The target is a bacterial cupin domain protein with the sequence: MNTNVLKDIPYADDKMGKRKVVDTDDILIMQIALKPGQAVPDHNANSNVHLLIIEGTITANLDGTENTLEKGSLTPVAYKTPMQIKNKTDTPATFLVLKTPNPAKMS

The starting nanobody, numbered sequentially along its chain, is: QWQLVESGGGLVQAGGSLRLSCTASGRSSSTYNDGWYRQTAGNEREWVAFIFSFGKPVYADSVKGRFTISRDNAKNTVYLQMNSLKPEDTAVYYCARYVSYLRTGKYEPYWGQGTPVTVSS

A model of the two together, with the target as the first chain:
Amino acid sequence: MNTNVLKDIPYADDKMGKRKVVDTDDILIMQIALKPGQAVPDHNANSNVHLLIIEGTITANLDGTENTLEKGSLTPVAYKTPMQIKNKTDTPATFLVLKTPNPAKMS
Amino acid sequence: QWQLVESGGGLVQAGGSLRLSCTASGRSSSTYNDGWYRQTAGNEREWVAFIFSFGKPVYADSVKGRFTISRDNAKNTVYLQMNSLKPEDTAVYYCARYVSYLRTGKYEPYWGQGTPVTVSS
């Protein structure tokens, strides 16, 4: 079975939208959907992460360095890196968070 | 030359409906990301609704369930159906079309000139 990440994109009211796309021992893939002004709650990376921007533009502060991540960018984020992620634009955005291994296997 | 023309604005009582249209003058086989925005005097322009080139609509929380964005590619026209209108929906409404990167590499839209909407209490 496959998931089309362009279908049923999980935009939510009042807070970030999210869904699991892949959940195996070797990899967790989350899809995040942010309307203009929405953010991911601040946290440290709980695995080794790649951020893949599917649509729109995301601002990611990674360990104090601000990055503007445009559609198609693939950005590595090392385990334990502090992250602040926000859609500062006036268009909706969606991106994948690829976590290797699954964070459940990091403990 | 690209030109976006909005129509369908006007005066309506609270609880009423309006349908806004935005027709692009260019000919193209492409499908675009399109949006509706609104602005009141002294405030920043506010996002209302957006439709991706692949057809997915997205709405601001304040209009979800009341407004519907749609597109007719054959007519090169984007619509905003506004139902259950409230006085706080009073604004100038603008359509935006995201065509391609501009000379600077920025992803910026073409804007229409706006159509005023007034919702009386």
């Amino acid at each position: 079975m496959n998931t089309n990440v362009l279908k049923d994109i999980p935009y939510a009211d009042d807070k970030m939208g999210k869904r699991k796309v892949v959940d195996t021992d070797d990899i967790l893939i989350m899809q995040i959907a942010l309307k203009p002004g929405q953010a991911v709650p601040d946290h440290n990376a709980n695995s080794n992460v790649h951020l893949l921007i599917i649509e729109g533009t995301i601002t990611a502060n990674l360990d104090g360095t601000e990055n503007t991540l445009e559609k198609g960018s693939l950005t590595p984020v090392a385990y334990k890196t502090p992250m602040q992620i926000k859609n500062k634009t006036d268009t909706p955005a969606t991106f994948l968070v690829l976590k290797t291994p699954n964070p459940a296997k990091m403990s | 030359q690209w030109q976006l023309v909005e129509s369908g604005g006007g005066l309506v009582q609270a609880g009423g409906s309006l349908r806004l249209s935005c027709t692009a003058s260019g000919r193209s086989s492409s499908t675009y990301n399109d949006g509706w925005y609104r602005q009141t005097a002294g405030n920043e322009r506010e996002w209302v609704a957006f439709i991706f080139s692949f057809g997915k609509p997205v709405y601001a929380d304040s209009v979800k369930g009341r407004f519907t964005i749609s597109r007719d590619n054959a007519k090169n026209t984007v619509y905003l159906q506004m139902n259950s209108l409230k006085p706080e929906d009073t604004a100038v409404y603008y359509c935006a079309r995201y065509v391609s990167y501009l000379r600077t590499g920025k992803y910026e839209p073409y804007w229409g000139q706006g159509t005023p909407v007034t919702v009386s209490s």

All structures and binding effects described here come from evaluating modelled complexes, and none is measured.

The first mutant, F54K in the nanobody's CDR2, is predicted to bind much more weakly than the starting design, which serves as the baseline. F54 rests against L6, I9 and E55 of the target, whereas the lysine mutant cannot be placed reliably. Although lysine could in principle pair with the glutamate, it is probably a poor substitute for a ring beside two aliphatic side chains.

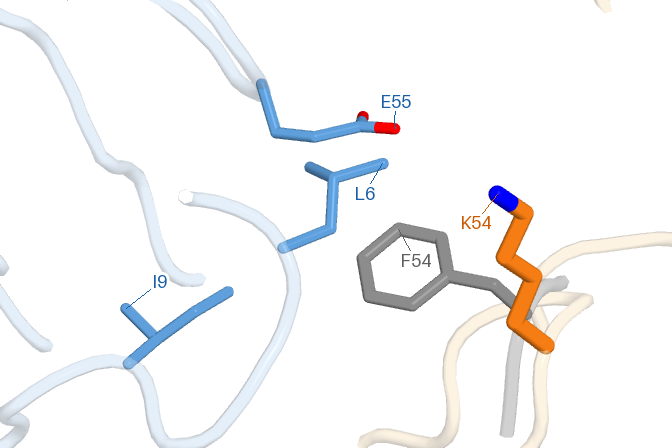
F54K is overlaid on the baseline pose, with the old side chain in gray, the new one in orange and target residues L6, I9 and E55 in blue. Each close-up shows one of several predicted models, with close polar atoms joined by dashes; some don't hold up in repeat predictions, and the text doesn't count them.

F52E, in the same loop, is strongly disfavored by the calculation. The original ring lies against the target's Y11, E55 and P92. The mutant has no dependable binding geometry, but a likely explanation is that it gives up aromatic packing while bringing a negative charge close to the target's E55.

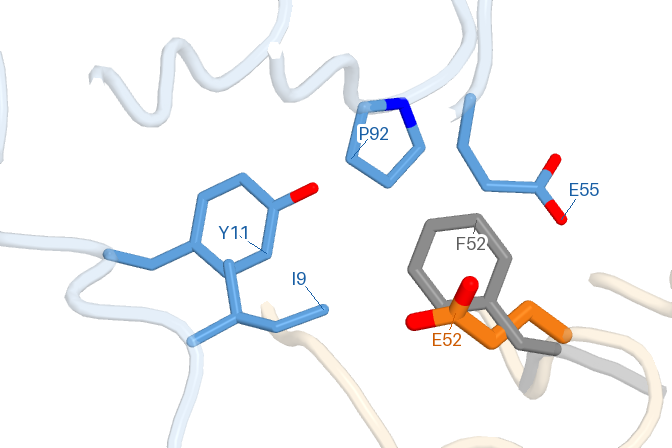
F52E is superimposed on the baseline pose beside target residues I9, Y11, E55 and P92.

With F52H, predicted affinity falls, though less steeply than with glutamate. The mutant's placement is uncertain. Histidine keeps a flat ring, which may preserve some of the fit against the target's Y11 and P92, but it is smaller and more polar than phenylalanine.

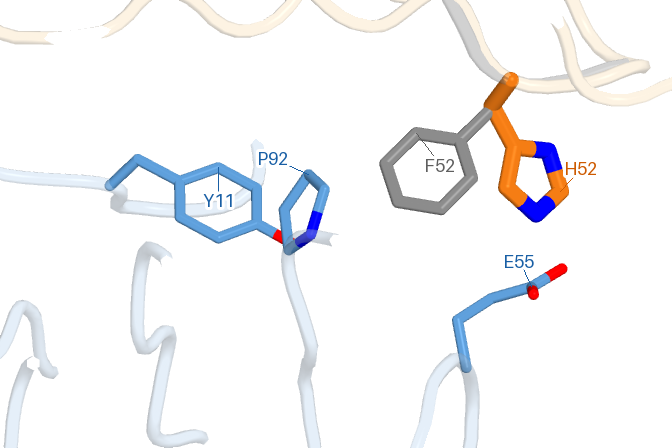
F52H is laid onto the baseline pose with target residues Y11, E55 and P92.

The CDR2 swap K56M is computed to be highly unfavorable. K56 only grazes the target's D8 and I9, and the methionine mutant has no well-defined pose. Such light contact hardly explains the size of the loss, although a polar tip may matter here.

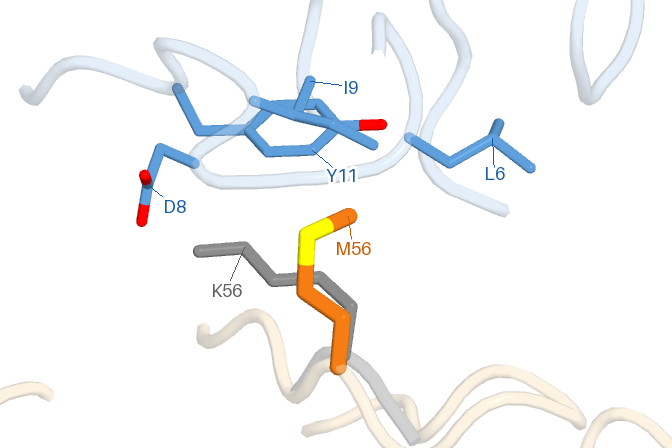
K56M is overlaid on the baseline pose near target residues L6, D8, I9 and Y11.

Y59Q, also in CDR2, is predicted to be harmful. Y59 hydrogen-bonds to the target's K35 through its own backbone, which glutamine could do as well. With no trustworthy model of the mutant complex, the contacts leave this result unexplained.

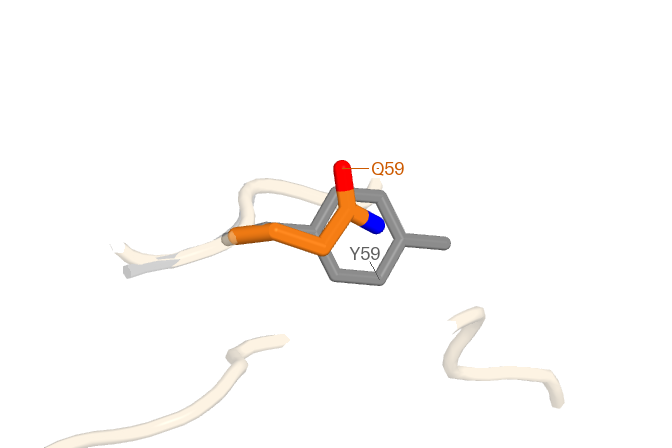
Y59Q is shown with no target residue near enough to be drawn.

Predicted affinity falls sharply with F50I. In the baseline, this CDR2 phenylalanine sits against T91 and P92 of the target, while the mutant has no reliable placement. Isoleucine is also hydrophobic, which suggests that the reach or flat face of the ring is what counts.

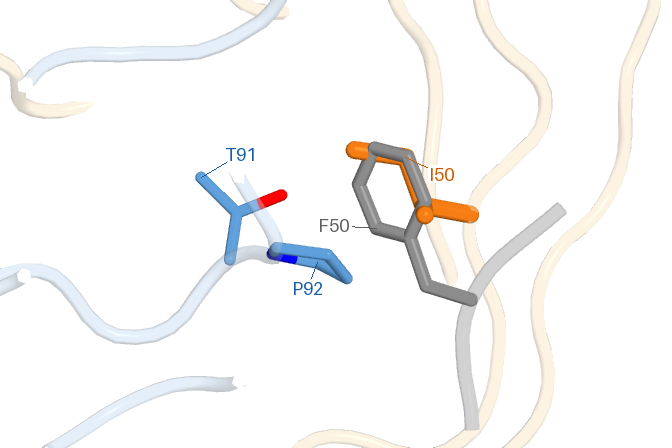
F50I is shown beside target residues T91 and P92.

The F50V mutant is predicted to bind far more weakly, and its pose is unresolved. Valine is branched like isoleucine and shorter still, so it presumably also fails to cover the target's T91 and P92. Proline often packs well against an aromatic face, which neither replacement offers.

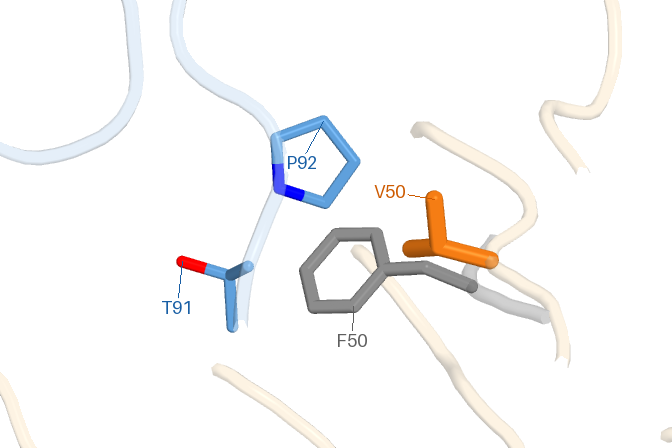
F50V appears with target residues T91 and P92.

F54Y is disfavored by the calculation, though less severely than lysine at this position. Tyrosine retains the ring that meets the target's L6, I9 and E55, but adds a hydroxyl. The new contacts are uncertain; the extra group may be too bulky or too polar for this largely hydrophobic patch.

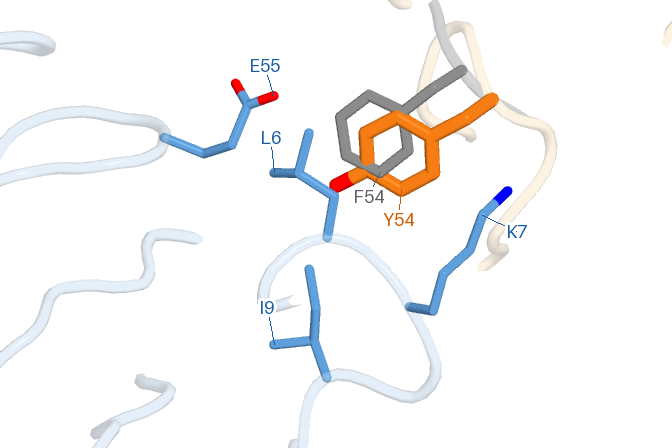
F54Y is shown among target residues L6, K7, I9 and E55.

F52R is computed to be very unfavorable. Arginine might be expected to pair with the target's E55, yet no convincing complex emerges. Since both charges fare badly at this position, the phenylalanine's packing against the target's Y11 and P92 appears more valuable than charge complementarity.

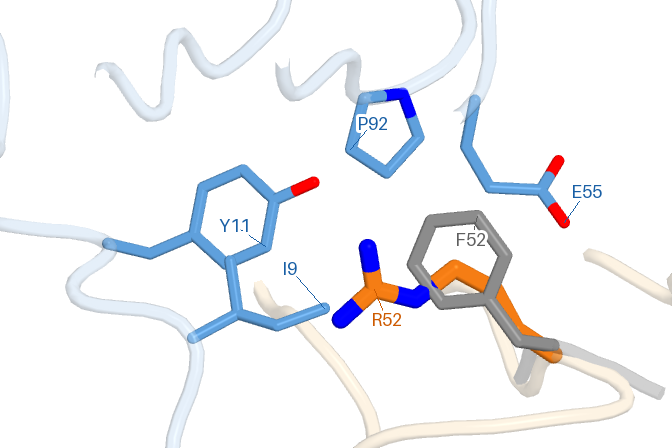
F52R is superimposed on the baseline pose with target residues I9, Y11, E55 and P92.

With S100E, in CDR3, predicted affinity rises, and this mutant becomes the baseline. Neither the serine nor the glutamate makes a persistent contact with the target at this stage, so direct interactions do not account for the gain.

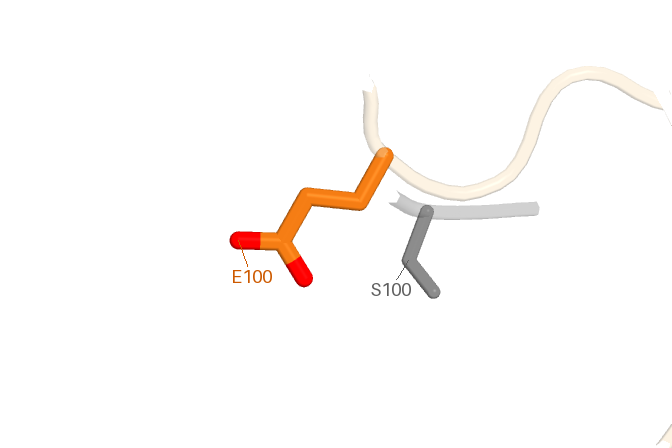
S100E is shown with no target residue within drawing distance.

F52V, made on the S100E baseline, is predicted to be very harmful. The mutant cannot be positioned with confidence, and valine is probably too short to span the target's Y11, E55 and P92 as phenylalanine does. Together with the other swaps here, this points to a need for a ring that is both large and nonpolar.

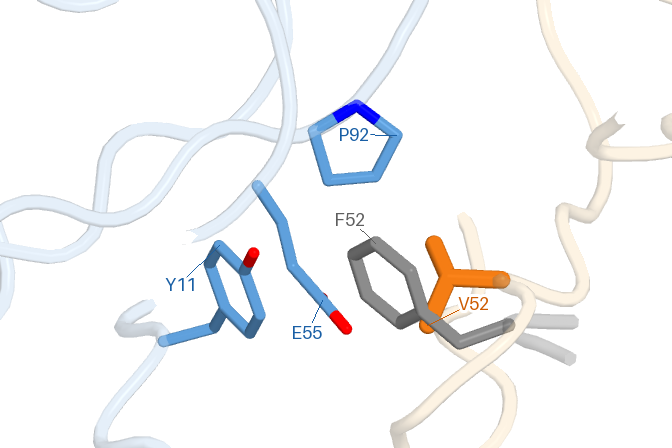
F52V is shown beside target residues Y11, E55 and P92.

The calculation strongly disfavors the CDR3 swap K106I. K106 makes only glancing contact with the target's E70, and the mutant's binding mode is undetermined. The swap may remove a loose electrostatic attraction or disturb the loop, but the contacts establish neither.

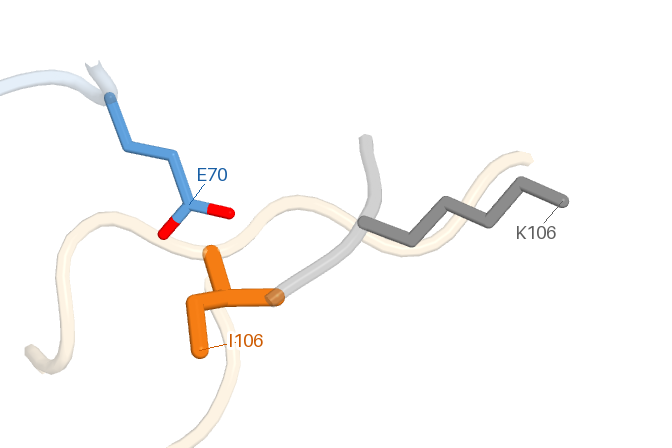
K106I is laid onto the baseline pose near target residue E70.

V58W, in CDR2, is predicted to bind much more weakly. V58 nestles among the target's Y11, K35 and P92, and no reliable pose is found with tryptophan. The large indole probably overfills a space suited to a compact side chain.

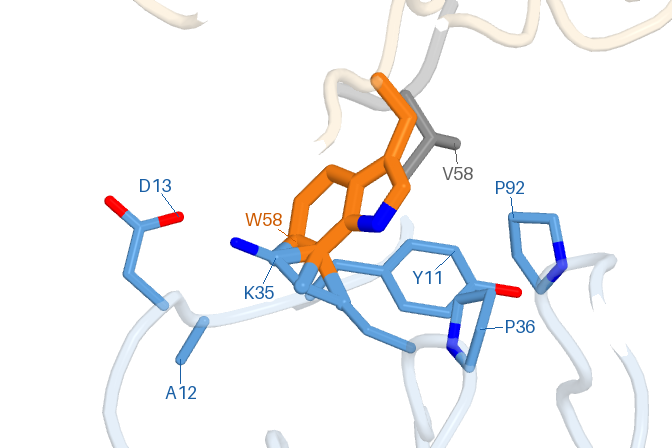
V58W appears with target residues Y11, A12, D13, K35, P36 and P92.

With Y101F, in CDR3, predicted affinity falls steeply. Y101 has no lasting contact with the target and the mutant's placement is unclear, so the interface offers no explanation. The lost hydroxyl might help to hold the loop in shape.

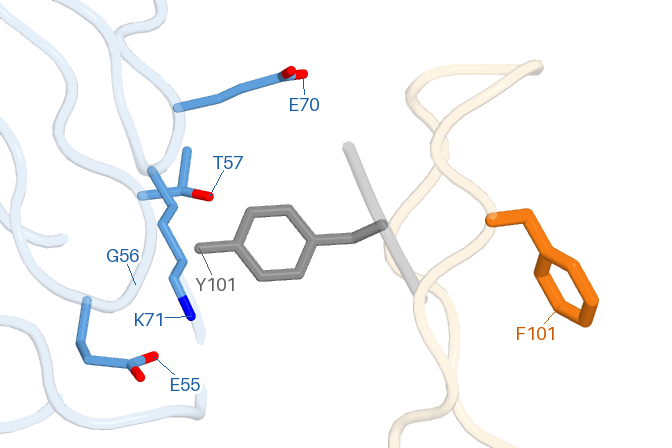
Y101F is overlaid on the baseline pose with target residues E55, G56, T57, E70 and K71.

Y107R, in the same loop, is strongly favored by the calculation, making S100E+Y107R the baseline. Whereas the tyrosine has no consistent partner on the target, the arginine lies against the target's K71. This brings two positive charges close together, so the new contact explains the gain only in part. The added packing may outweigh the repulsion, or the loop may settle differently.

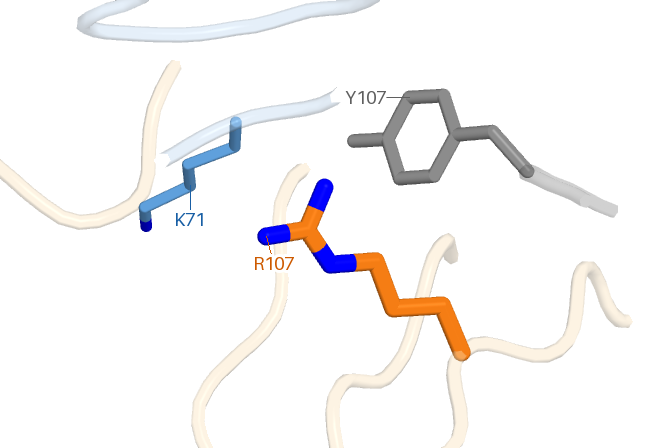
Y107R is shown beside target residue K71, with the previous binder laid onto the new pose.

F54K, now made on the S100E+Y107R baseline, is again predicted to bind far more weakly. The lysine keeps none of the ring's contacts with the target's L6, I9 and E55, and finds no stable partner. Nearby, the binder's F52 loses its packing against the target's Y11, and its K56 leaves the target's I9 for a salt bridge with D8. The F54 ring thus seems to help seat the surrounding loop.

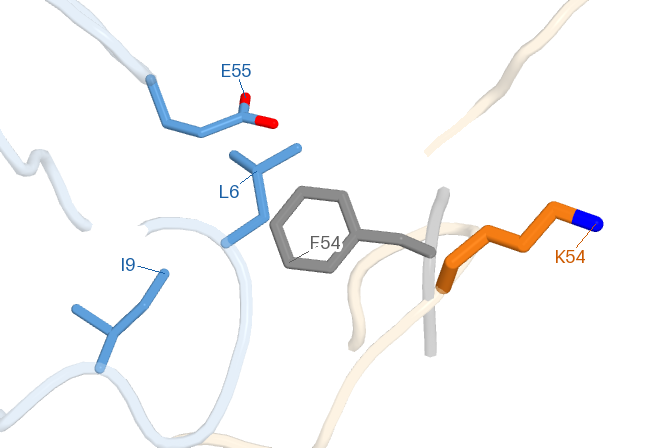
F54K is shown with target residues L6, I9 and E55.

The K56Q mutant is predicted to bind much more tightly, and the swap is retained. In the baseline, K56 simply leans on the target's I9, whereas Q56 packs against both D8 and I9 and hydrogen-bonds to their backbone. An amide can both donate and accept hydrogen bonds, which may explain why it suits this site better than lysine, a donor only, or nonpolar methionine. Elsewhere, the binder's R45 gains a salt bridge with the target's D90, and its K64 gains packing against the target's D13.

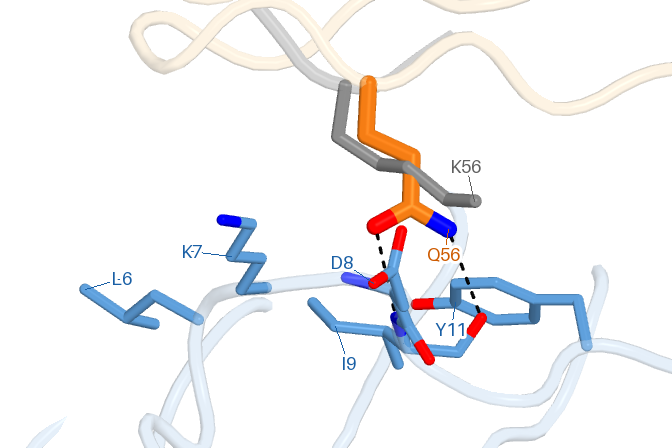
K56Q is shown among target residues L6, K7, D8, I9 and Y11.

The best design overall is K56Q+S100E+Y107R, which is predicted to bind far more tightly than the start and has a confidently modelled interface. Its sequence is: QWQLVESGGGLVQAGGSLRLSCTASGRSSSTYNDGWYRQTAGNEREWVAFIFSFGQPVYADSVKGRFTISRDNAKNTVYLQMNSLKPEDTAVYYCARYVEYLRTGKREPYWGQGTPVTVSS

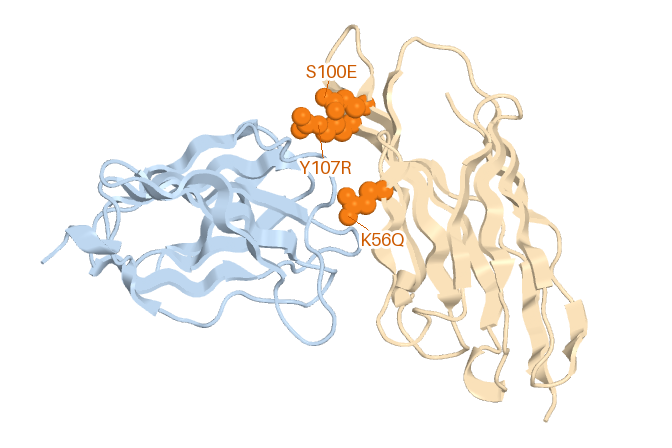
The whole final complex is shown with the target in pale blue, the binder in pale orange and the side chains that differ from the start as orange spheres.

Against this target, the predictions favor a binder whose CDR2 presents a closely fitted nonpolar surface. Phenylalanine is preferred at binder position 50 against the target's T91 and P92, at 52 against Y11 and E55, and at 54 against L6, I9 and E55. Position 58 suits a compact valine, and position 56 a neutral amide that can bond to the target's backbone.

Around this core, the model places the framework's W47 against the target's K35, P36 and P92. The binder's Y37, R45 and Y98 make polar contacts with the target's D90, and its N33 hydrogen-bonds to the target's E55. Its D61 and K64 form salt bridges with the target's K35 and D13, respectively. None of these binder positions is tested by a swap. In CDR3, the calculation favors E100 and R107, which both meet the target's K71 in the final complex, the glutamate through a salt bridge and the arginine through packing.

The predictions argue against charged, more polar or branched aliphatic replacements for the CDR2 phenylalanines, against bulk at position 58 and against methionine at 56. They also favor keeping the binder's Y59, Y101 and K106, since a side chain that makes little contact with the target is not necessarily free to change.